# Shaping a helical minibinder against NrdR

A phenylalanine near the C-terminus of NrdR, a bacterial transcriptional repressor, sat among leucines and a valine on a helical surface edged with glutamates. A neighboring stretch offered more hydrophobic side chains, bordered by arginines. A two-helix, 69-residue minibinder lay across both patches. All structures and effects on binding described here were computed, and none was tested experimentally.

Target sequence: MRCPSCSFGSSKVVDSRMSNANNSIRRRRECESCKFRFTTFERLQSTNFFVKKRNGSTEPYDRDKLEKGILLSCVKRPIDTGKIKENLNELEEKWGREQTVSTQKIGKEVLTMLKELDRVAFIRFASVYRDFEDLESFETEVKKLLNE

Starting binder: SRVRRYLARAQNLIKALEEFKAVVEEALKDAKKNDNPDEIKEFQGIIKWLDKQIARKKELERQLKARLA

Modelled complex:
Amino acid sequence: MRCPSCSFGSSKVVDSRMSNANNSIRRRRECESCKFRFTTFERLQSTNFFVKKRNGSTEPYDRDKLEKGILLSCVKRPIDTGKIKENLNELEEKWGREQTVSTQKIGKEVLTMLKELDRVAFIRFASVYRDFEDLESFETEVKKLLNE
Amino acid sequence: SRVRRYLARAQNLIKALEEFKAVVEEALKDAKKNDNPDEIKEFQGIIKWLDKQIARKKELERQLKARLA
């Protein structure tokens, strides 16, 4: 970890404390070259799991993609983005223990989070990120069956 | 049978759409009470879209039931 003052690559930990959510560790560090003291936060990286799409394909979990989608639902809403990030960190810890998580489960748990934070954000996310994309595909399948 | 499986899926989709519509209708009531015109317009649009989807799935349900008759 590079010192923010002198860019030296080595520092020692002089203090460690758990966060309130018990999902990160706040560390006070001292640069071994210039003795500058700075603070870092460490958390379990729970983003090395895979997402199973409805069509059966899998892809690596992409925190940035999901977070951007959530924040779009929160546009012009009085929501603390720090609280969104904190809640998402907690969900990711849970998901990371499963190695593969379905898109449906991710969407459902994000909806549960938003329901507690802001009704409008919840409705926006639900209208876009529920599994309603299948509505037109389903209609096509049924029409094919009925036209046999 | 495939027809019965599709009928069950249609019925489940209709139920889910109607439950979500009820949630949006409650939010619309609150937006009207608070005189929030932007939220009123947004929720009315979502309800219109839901009504369209519900009507489409109910028509599919009717057709599937007719095939089983």

Residues numbered up to 69 belong to the binder, and every higher number cited belongs to the target. Initially, binder Y6, R9, A10, L13 and K57 surrounded that phenylalanine, F138, while F20 and F43 met the second patch at I123. Each round made substitutions in the current lead, the best design so far, and was compared with it.

## Round 1: E39->W + F43->L + L64->I

E39->W + F43->L + L64->I, all in helix 2, ranked lower than the starting design. W39 exchanged a salt bridge with target R77 for contact with V120 and I123. The smaller L43 kept I123 but lost V120, and I64 met V142 as leucine had. Tryptophan may have compensated poorly for the missing phenylalanine, though the substitutions could not be separated.

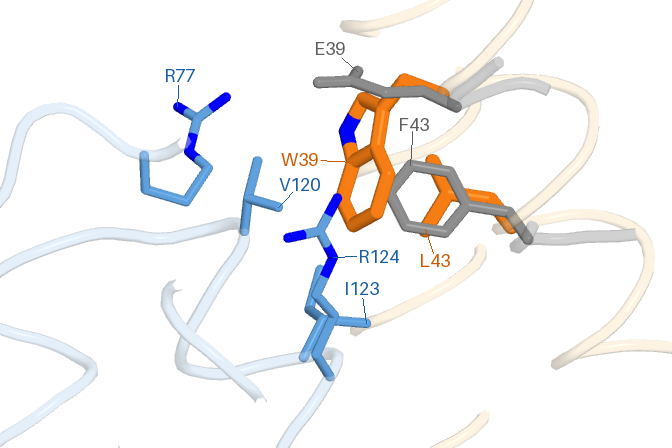
E39->W + F43->L near target R77, V120, I123 and R124, with old side chains gray, new ones orange and target residues blue. Only one of the repeated predictions is pictured each time, with dashes for its possible hydrogen bonds; a bond that most other predictions lack is treated as absent in the text.

## Round 2: R9->H

R9->H left the ranking essentially unchanged. Histidine still lay against target F138, but the salt bridge to E141 disappeared, along with binder Y6's contacts to that glutamate. These exposed polar interactions apparently contributed little, and the starting design remained the lead.

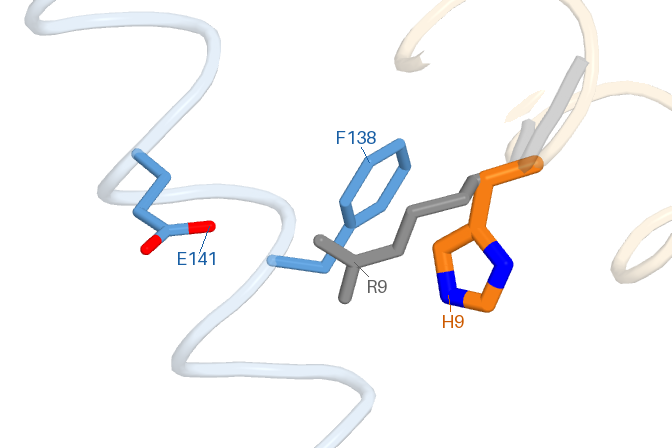
R9->H beside target F138 and E141.

## Round 3: V24->A

The calculation disfavored V24->A. Valine in helix 1 had only grazed target I123, whereas alanine rested against it. Binder I46 also reached I123 and L50 reached F132, but F20 lost I123. Displacing that aromatic contact may have cost more than the new contacts returned.

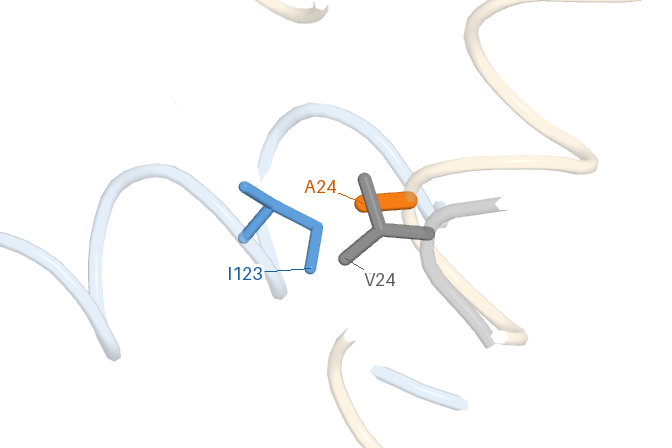
V24->A next to target I123.

## Round 4: F20->L + D30->S + R56->W

F20->L + D30->S + R56->W underperformed in silico. Binder F20 had spanned target I123, A126 and S127, while leucine reached only A126. S30 gave up the salt bridge to R119, and position 56 stayed at the fringe of E139. Both losses in helix 1 were plausible causes.

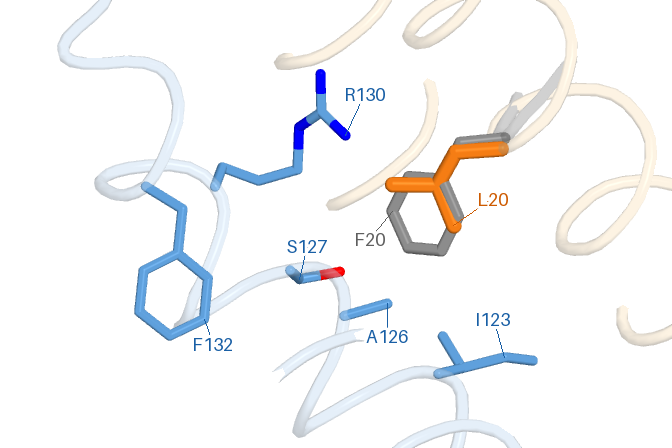
F20->L among target I123, A126, S127, R130 and F132.

## Round 5: R9->P

R9->P ranked about level with the lead and was not kept. Proline retained target F138 without bridging to E141. Binder Y6 lost its hydrogen bond and K57 its F138 contact, while V3, L60 and R67 gained contacts toward the target's C-terminus. Proline usually strains a helix, so this tolerance deserved caution, but the salt bridge again looked dispensable.

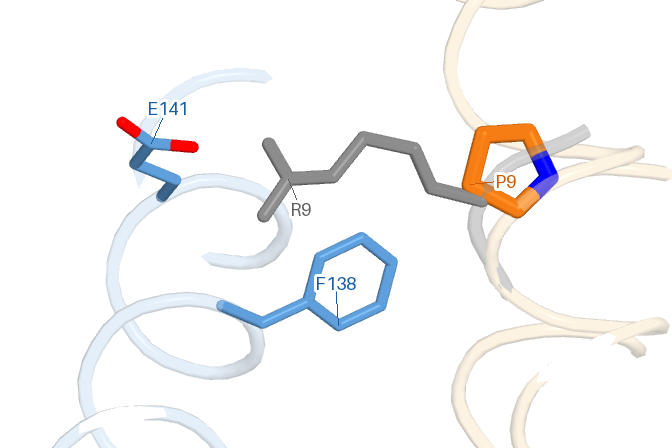
R9->P alongside target F138 and E141.

## Round 6: E18->T + K32->I + Q63->L

E18->T + K32->I + Q63->L made no appreciable difference to the ranking. Binder positions 18 and 32 had no persistent target contact before or after. L63 lay against target L146 just as glutamine had, so extra hydrophobicity there offered no evident benefit.

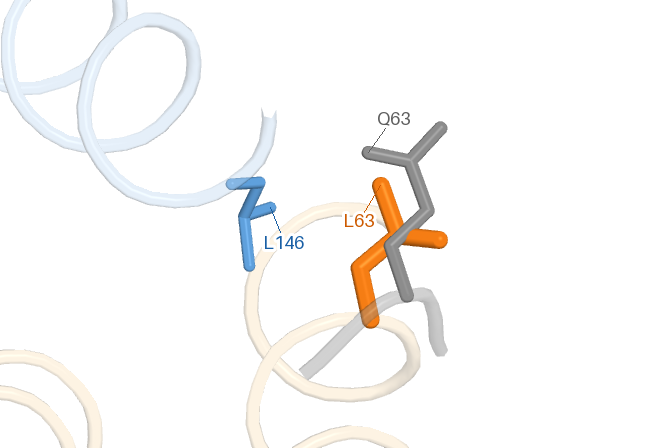
Q63->L next to target L146.

## Round 7: R9->K + K57->L

R9->K + K57->L ranked higher and became the current lead. Both positions surrendered salt bridges, to target E141 and E139 respectively, yet K9 kept F138 and L57 kept L135 and F138. Binder V3 gained L145, while Y6 drew away from E141.

Since earlier changes at position 9 had been neutral, L57 was the likelier contributor, although it was not tested alone. Leucine could cover the hydrophobic patch without bringing a charge up against it.

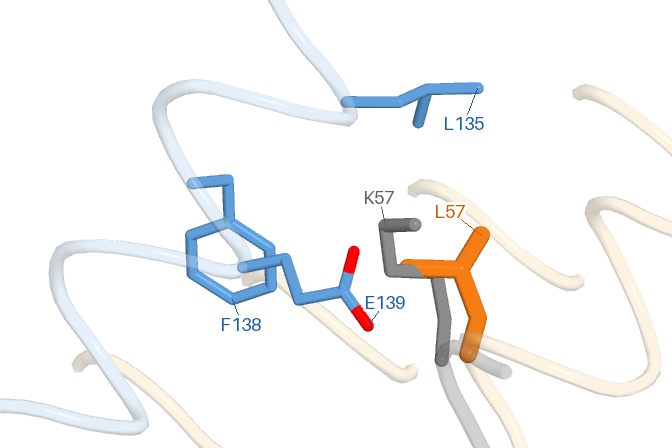
K57->L with target L135, F138 and E139.

## Round 8: A27->D + I46->L + R56->Y

A27->D + I46->L + R56->Y ranked far lower, and no reliable binding arrangement emerged. In the lead, binder A27 had sat against target R119, I46 against S127, and R56 had formed a salt bridge with E139. Crowding at position 27 or the loss of that charge pair might have mattered, but there were no trustworthy new contacts to judge from.

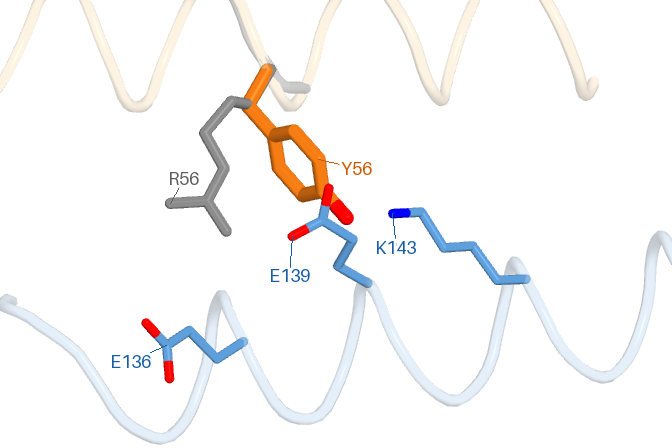
R56->Y, laid onto the earlier design's pose, near target E136, E139 and K143.

## Round 9: I46->A + W49->L + R67->K

I46->A + W49->L + R67->K was disfavored by the calculation. Each substitution thinned helix 2's contacts: A46 scarcely reached target S127, L49 lost L135, and K67 stayed against L146 without arginine's hydrogen bond to its backbone. New contacts from binder Y6, F20 and E39 evidently did not compensate.

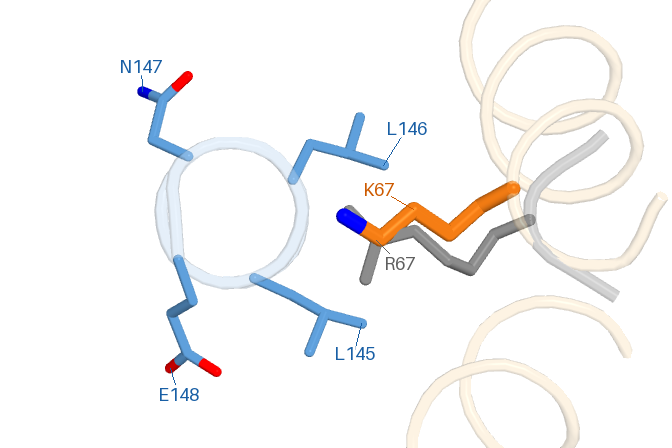
R67->K near target L145, L146, N147 and E148.

## Round 10: Y6->Q + L13->G + E39->Q

With Y6->Q + L13->G + E39->Q, the ranking held steady and the lead stood. Q6 preserved contact with target F138, V142 and L145 and added a hydrogen bond to E141. G13 lost L135 and F138, and Q39 lost the R77 salt bridge. Binder R56 gained L135, so gains may have masked losses.

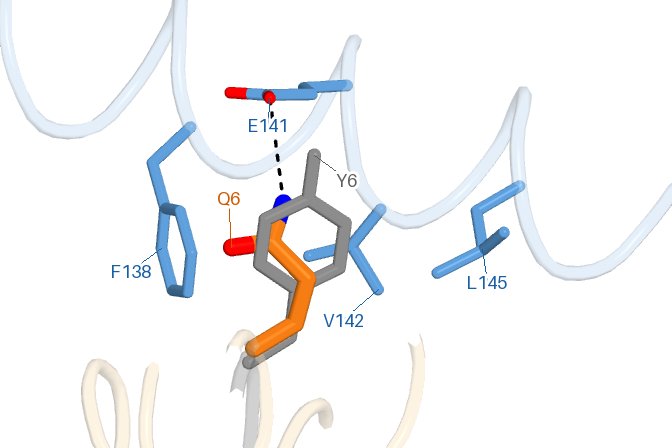
Y6->Q among target F138, E141, V142 and L145.

## Round 11: F20->H + W49->F

F20->H + W49->F performed much like the lead in silico and was set aside. H20 kept target I123 and hydrogen-bonded to S127, though it lost A126. Position 49 shifted from L135 to F132, while binder L17 gained F132 and R56 gained L135. Histidine's flat ring may have preserved something that leucine had lacked at position 20.

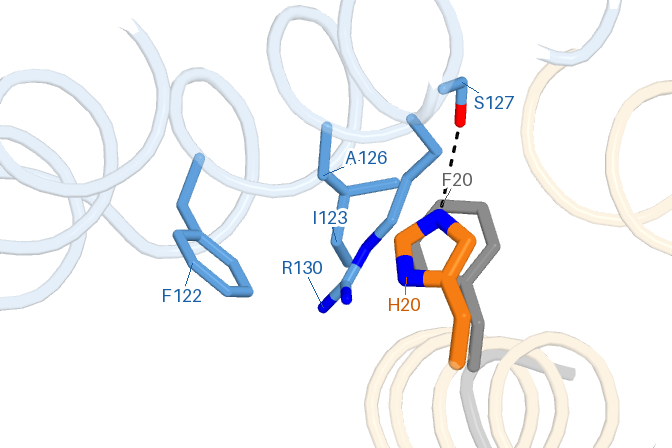
F20->H beside target F122, I123, A126, S127 and R130.

## Round 12: L17->W + A27->R

The calculation strongly disfavored L17->W + A27->R and could not place the binder with confidence. In the lead, L17 had made no lasting target contact and A27 had rested against target R119. Arginine there would put a long, positive side chain beside another, a plausible source of crowding and repulsion, although the bulky W17 could also have interfered.

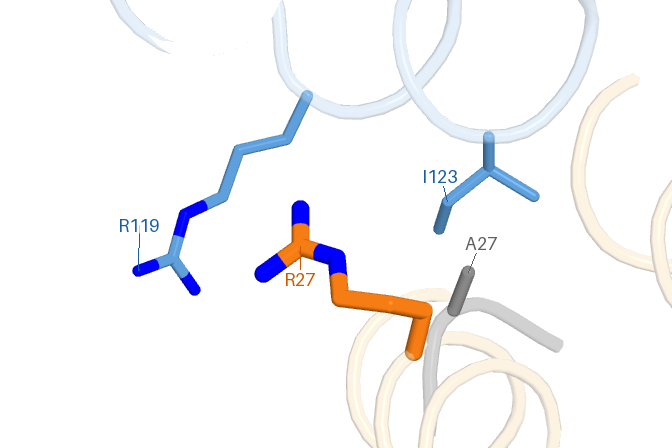
A27->R near target R119 and I123.

## Round 13: K9->R + L57->F

K9->R + L57->F ranked about the same as the lead, which was retained. R9 restored the salt bridge with target E141, and F57 touched E139 as well as L135 and F138. Binder Y6 and R67 gained contacts, while V24 lost I123. Either hydrophobic side chain seemed adequate at position 57.

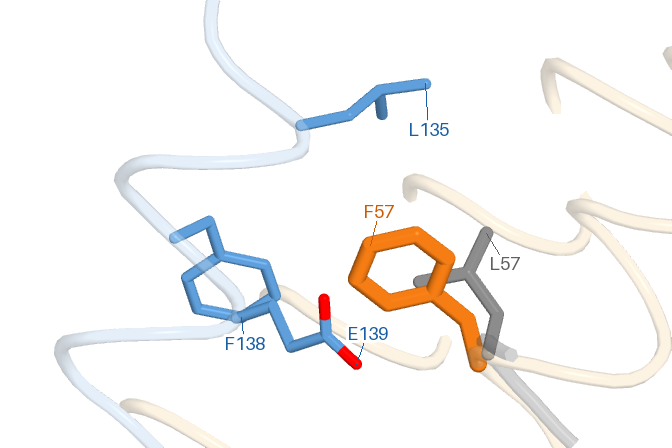
L57->F against target L135, F138 and E139.

## Round 14: L17->N

L17->N outperformed the lead in silico and replaced it. Leucine in helix 1 had lacked a consistent partner, and asparagine only brushed target R130. Elsewhere, binder Y6 regained E141 and R56 reached L135. A small polar amide probably suited the arginine's surroundings better than an unengaged leucine, though so faint a contact did not fully explain the gain.

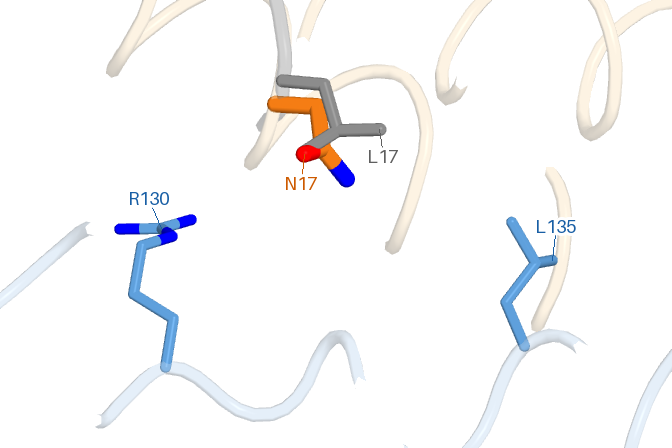
L17->N near target R130 and L135.

## Round 15: V3->A + Y6->N + K9->R

V3->A + Y6->N + K9->R produced no clear change in rank and was not carried forward. A3 nearly lost target L145, and N6 kept F138 and V142 but let go of E141 and L145. Meanwhile R9 bridged to E141, and binder R67 hydrogen-bonded to the L145 backbone. The beginning of helix 1 again appeared forgiving.

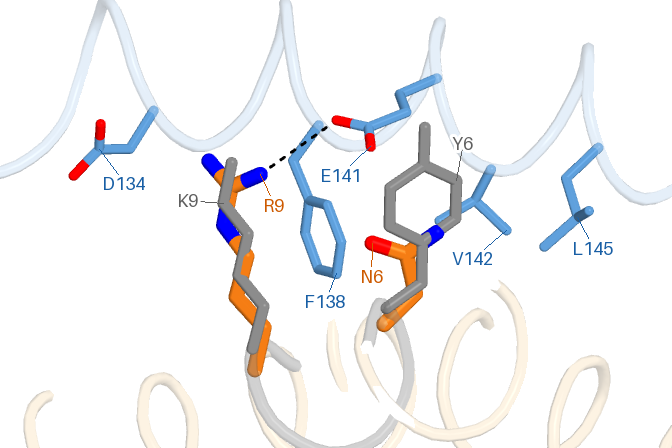
Y6->N + K9->R with target D134, F138, E141, V142 and L145.

## Round 16: A27->N + R56->Y

A27->N + R56->Y underperformed by a wide margin in silico. N27 touched target I123 as well as R119, while Y56 lay against E139 without arginine's salt bridge or L135 contact. Binder R2, I46 and L60 also lost contacts, although R67 gained a backbone hydrogen bond.

Every enlargement of A27 had now accompanied a steep fall, whatever its charge, suggesting limited room. Aromatics at position 56 had also appeared only in lower-ranked designs, so both substitutions remained suspect.

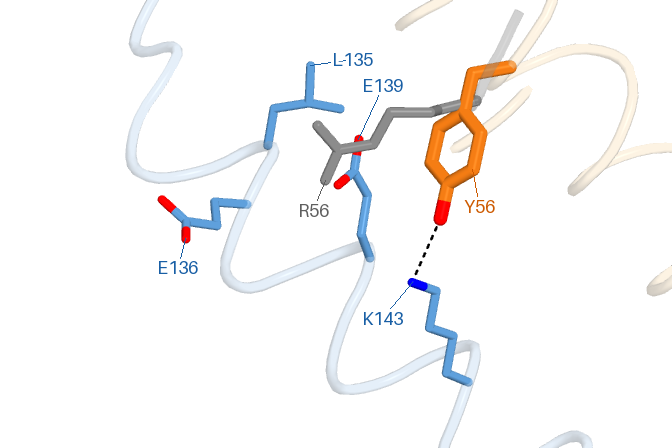
R56->Y among target L135, E136, E139 and K143.

## Round 17: L13->M + E39->L + W49->R

L13->M + E39->L + W49->R was favored by the calculation and became the lead. M13 reached target L135 in addition to F138, and L39 traded the R77 salt bridge for contact with V120. R49 lost tryptophan's contact with F132 and found no stable partner, while binder R56 gained a salt bridge to E136.

Better coverage of both hydrophobic patches was a plausible explanation, though no substitution was isolated. Unlike the earlier W39, L39 approached V120 with binder F43 still in place.

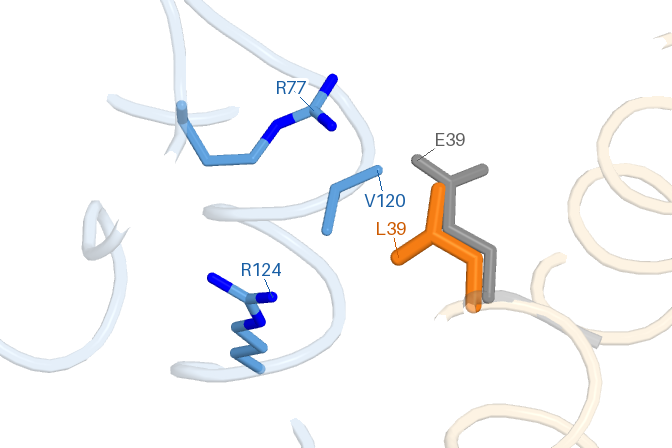
E39->L near target R77, V120 and R124.

## The resulting design

The round 17 design was the best overall and ranked far higher than the start, with a confidently predicted interface. It carried R9->K + L13->M + L17->N + E39->L + W49->R + K57->L. In its model, binder N17 formed a hydrogen bond with target R130.

Final binder: SRVRRYLAKAQNMIKANEEFKAVVEEALKDAKKNDNPDLIKEFQGIIKRLDKQIARLKELERQLKARLA

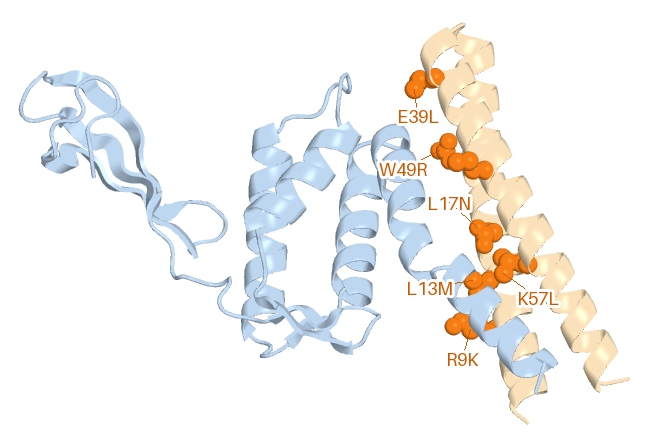
The whole final complex, with the target pale blue, the binder pale orange and side chains that differ from the start as orange spheres.

## What NrdR asked of a binder

The predictions favored hydrophobic coverage of both patches. Around target L135 and F138, that meant leucine or phenylalanine at binder position 57, supported in the best design by A10, M13 and L60, with L64 continuing to V142. Around target V120 and I123, they favored a ring at position 20 and valine at 24, together with L39 and F43, while I46 met S127.

At the margins, the favored design placed a small polar residue at position 17 near target R130. It paired binder D30 with R119, E42 with R124, and R56 with E136 and E139, and R67 reached the L146 backbone. These pairings were never tested singly. Salt bridges from positions 9, 39 and 57 appeared expendable, and positions 6, 9 and 63 tolerated varied side chains.

The calculations argued against trimming V24 to alanine and, less directly because substitutions came together, against leucine at 20, aromatics at 56, and shrinking the side chains at 43 or 46. The steepest predicted losses all involved replacing alanine at position 27, so the predictions favored keeping it small beside target R119.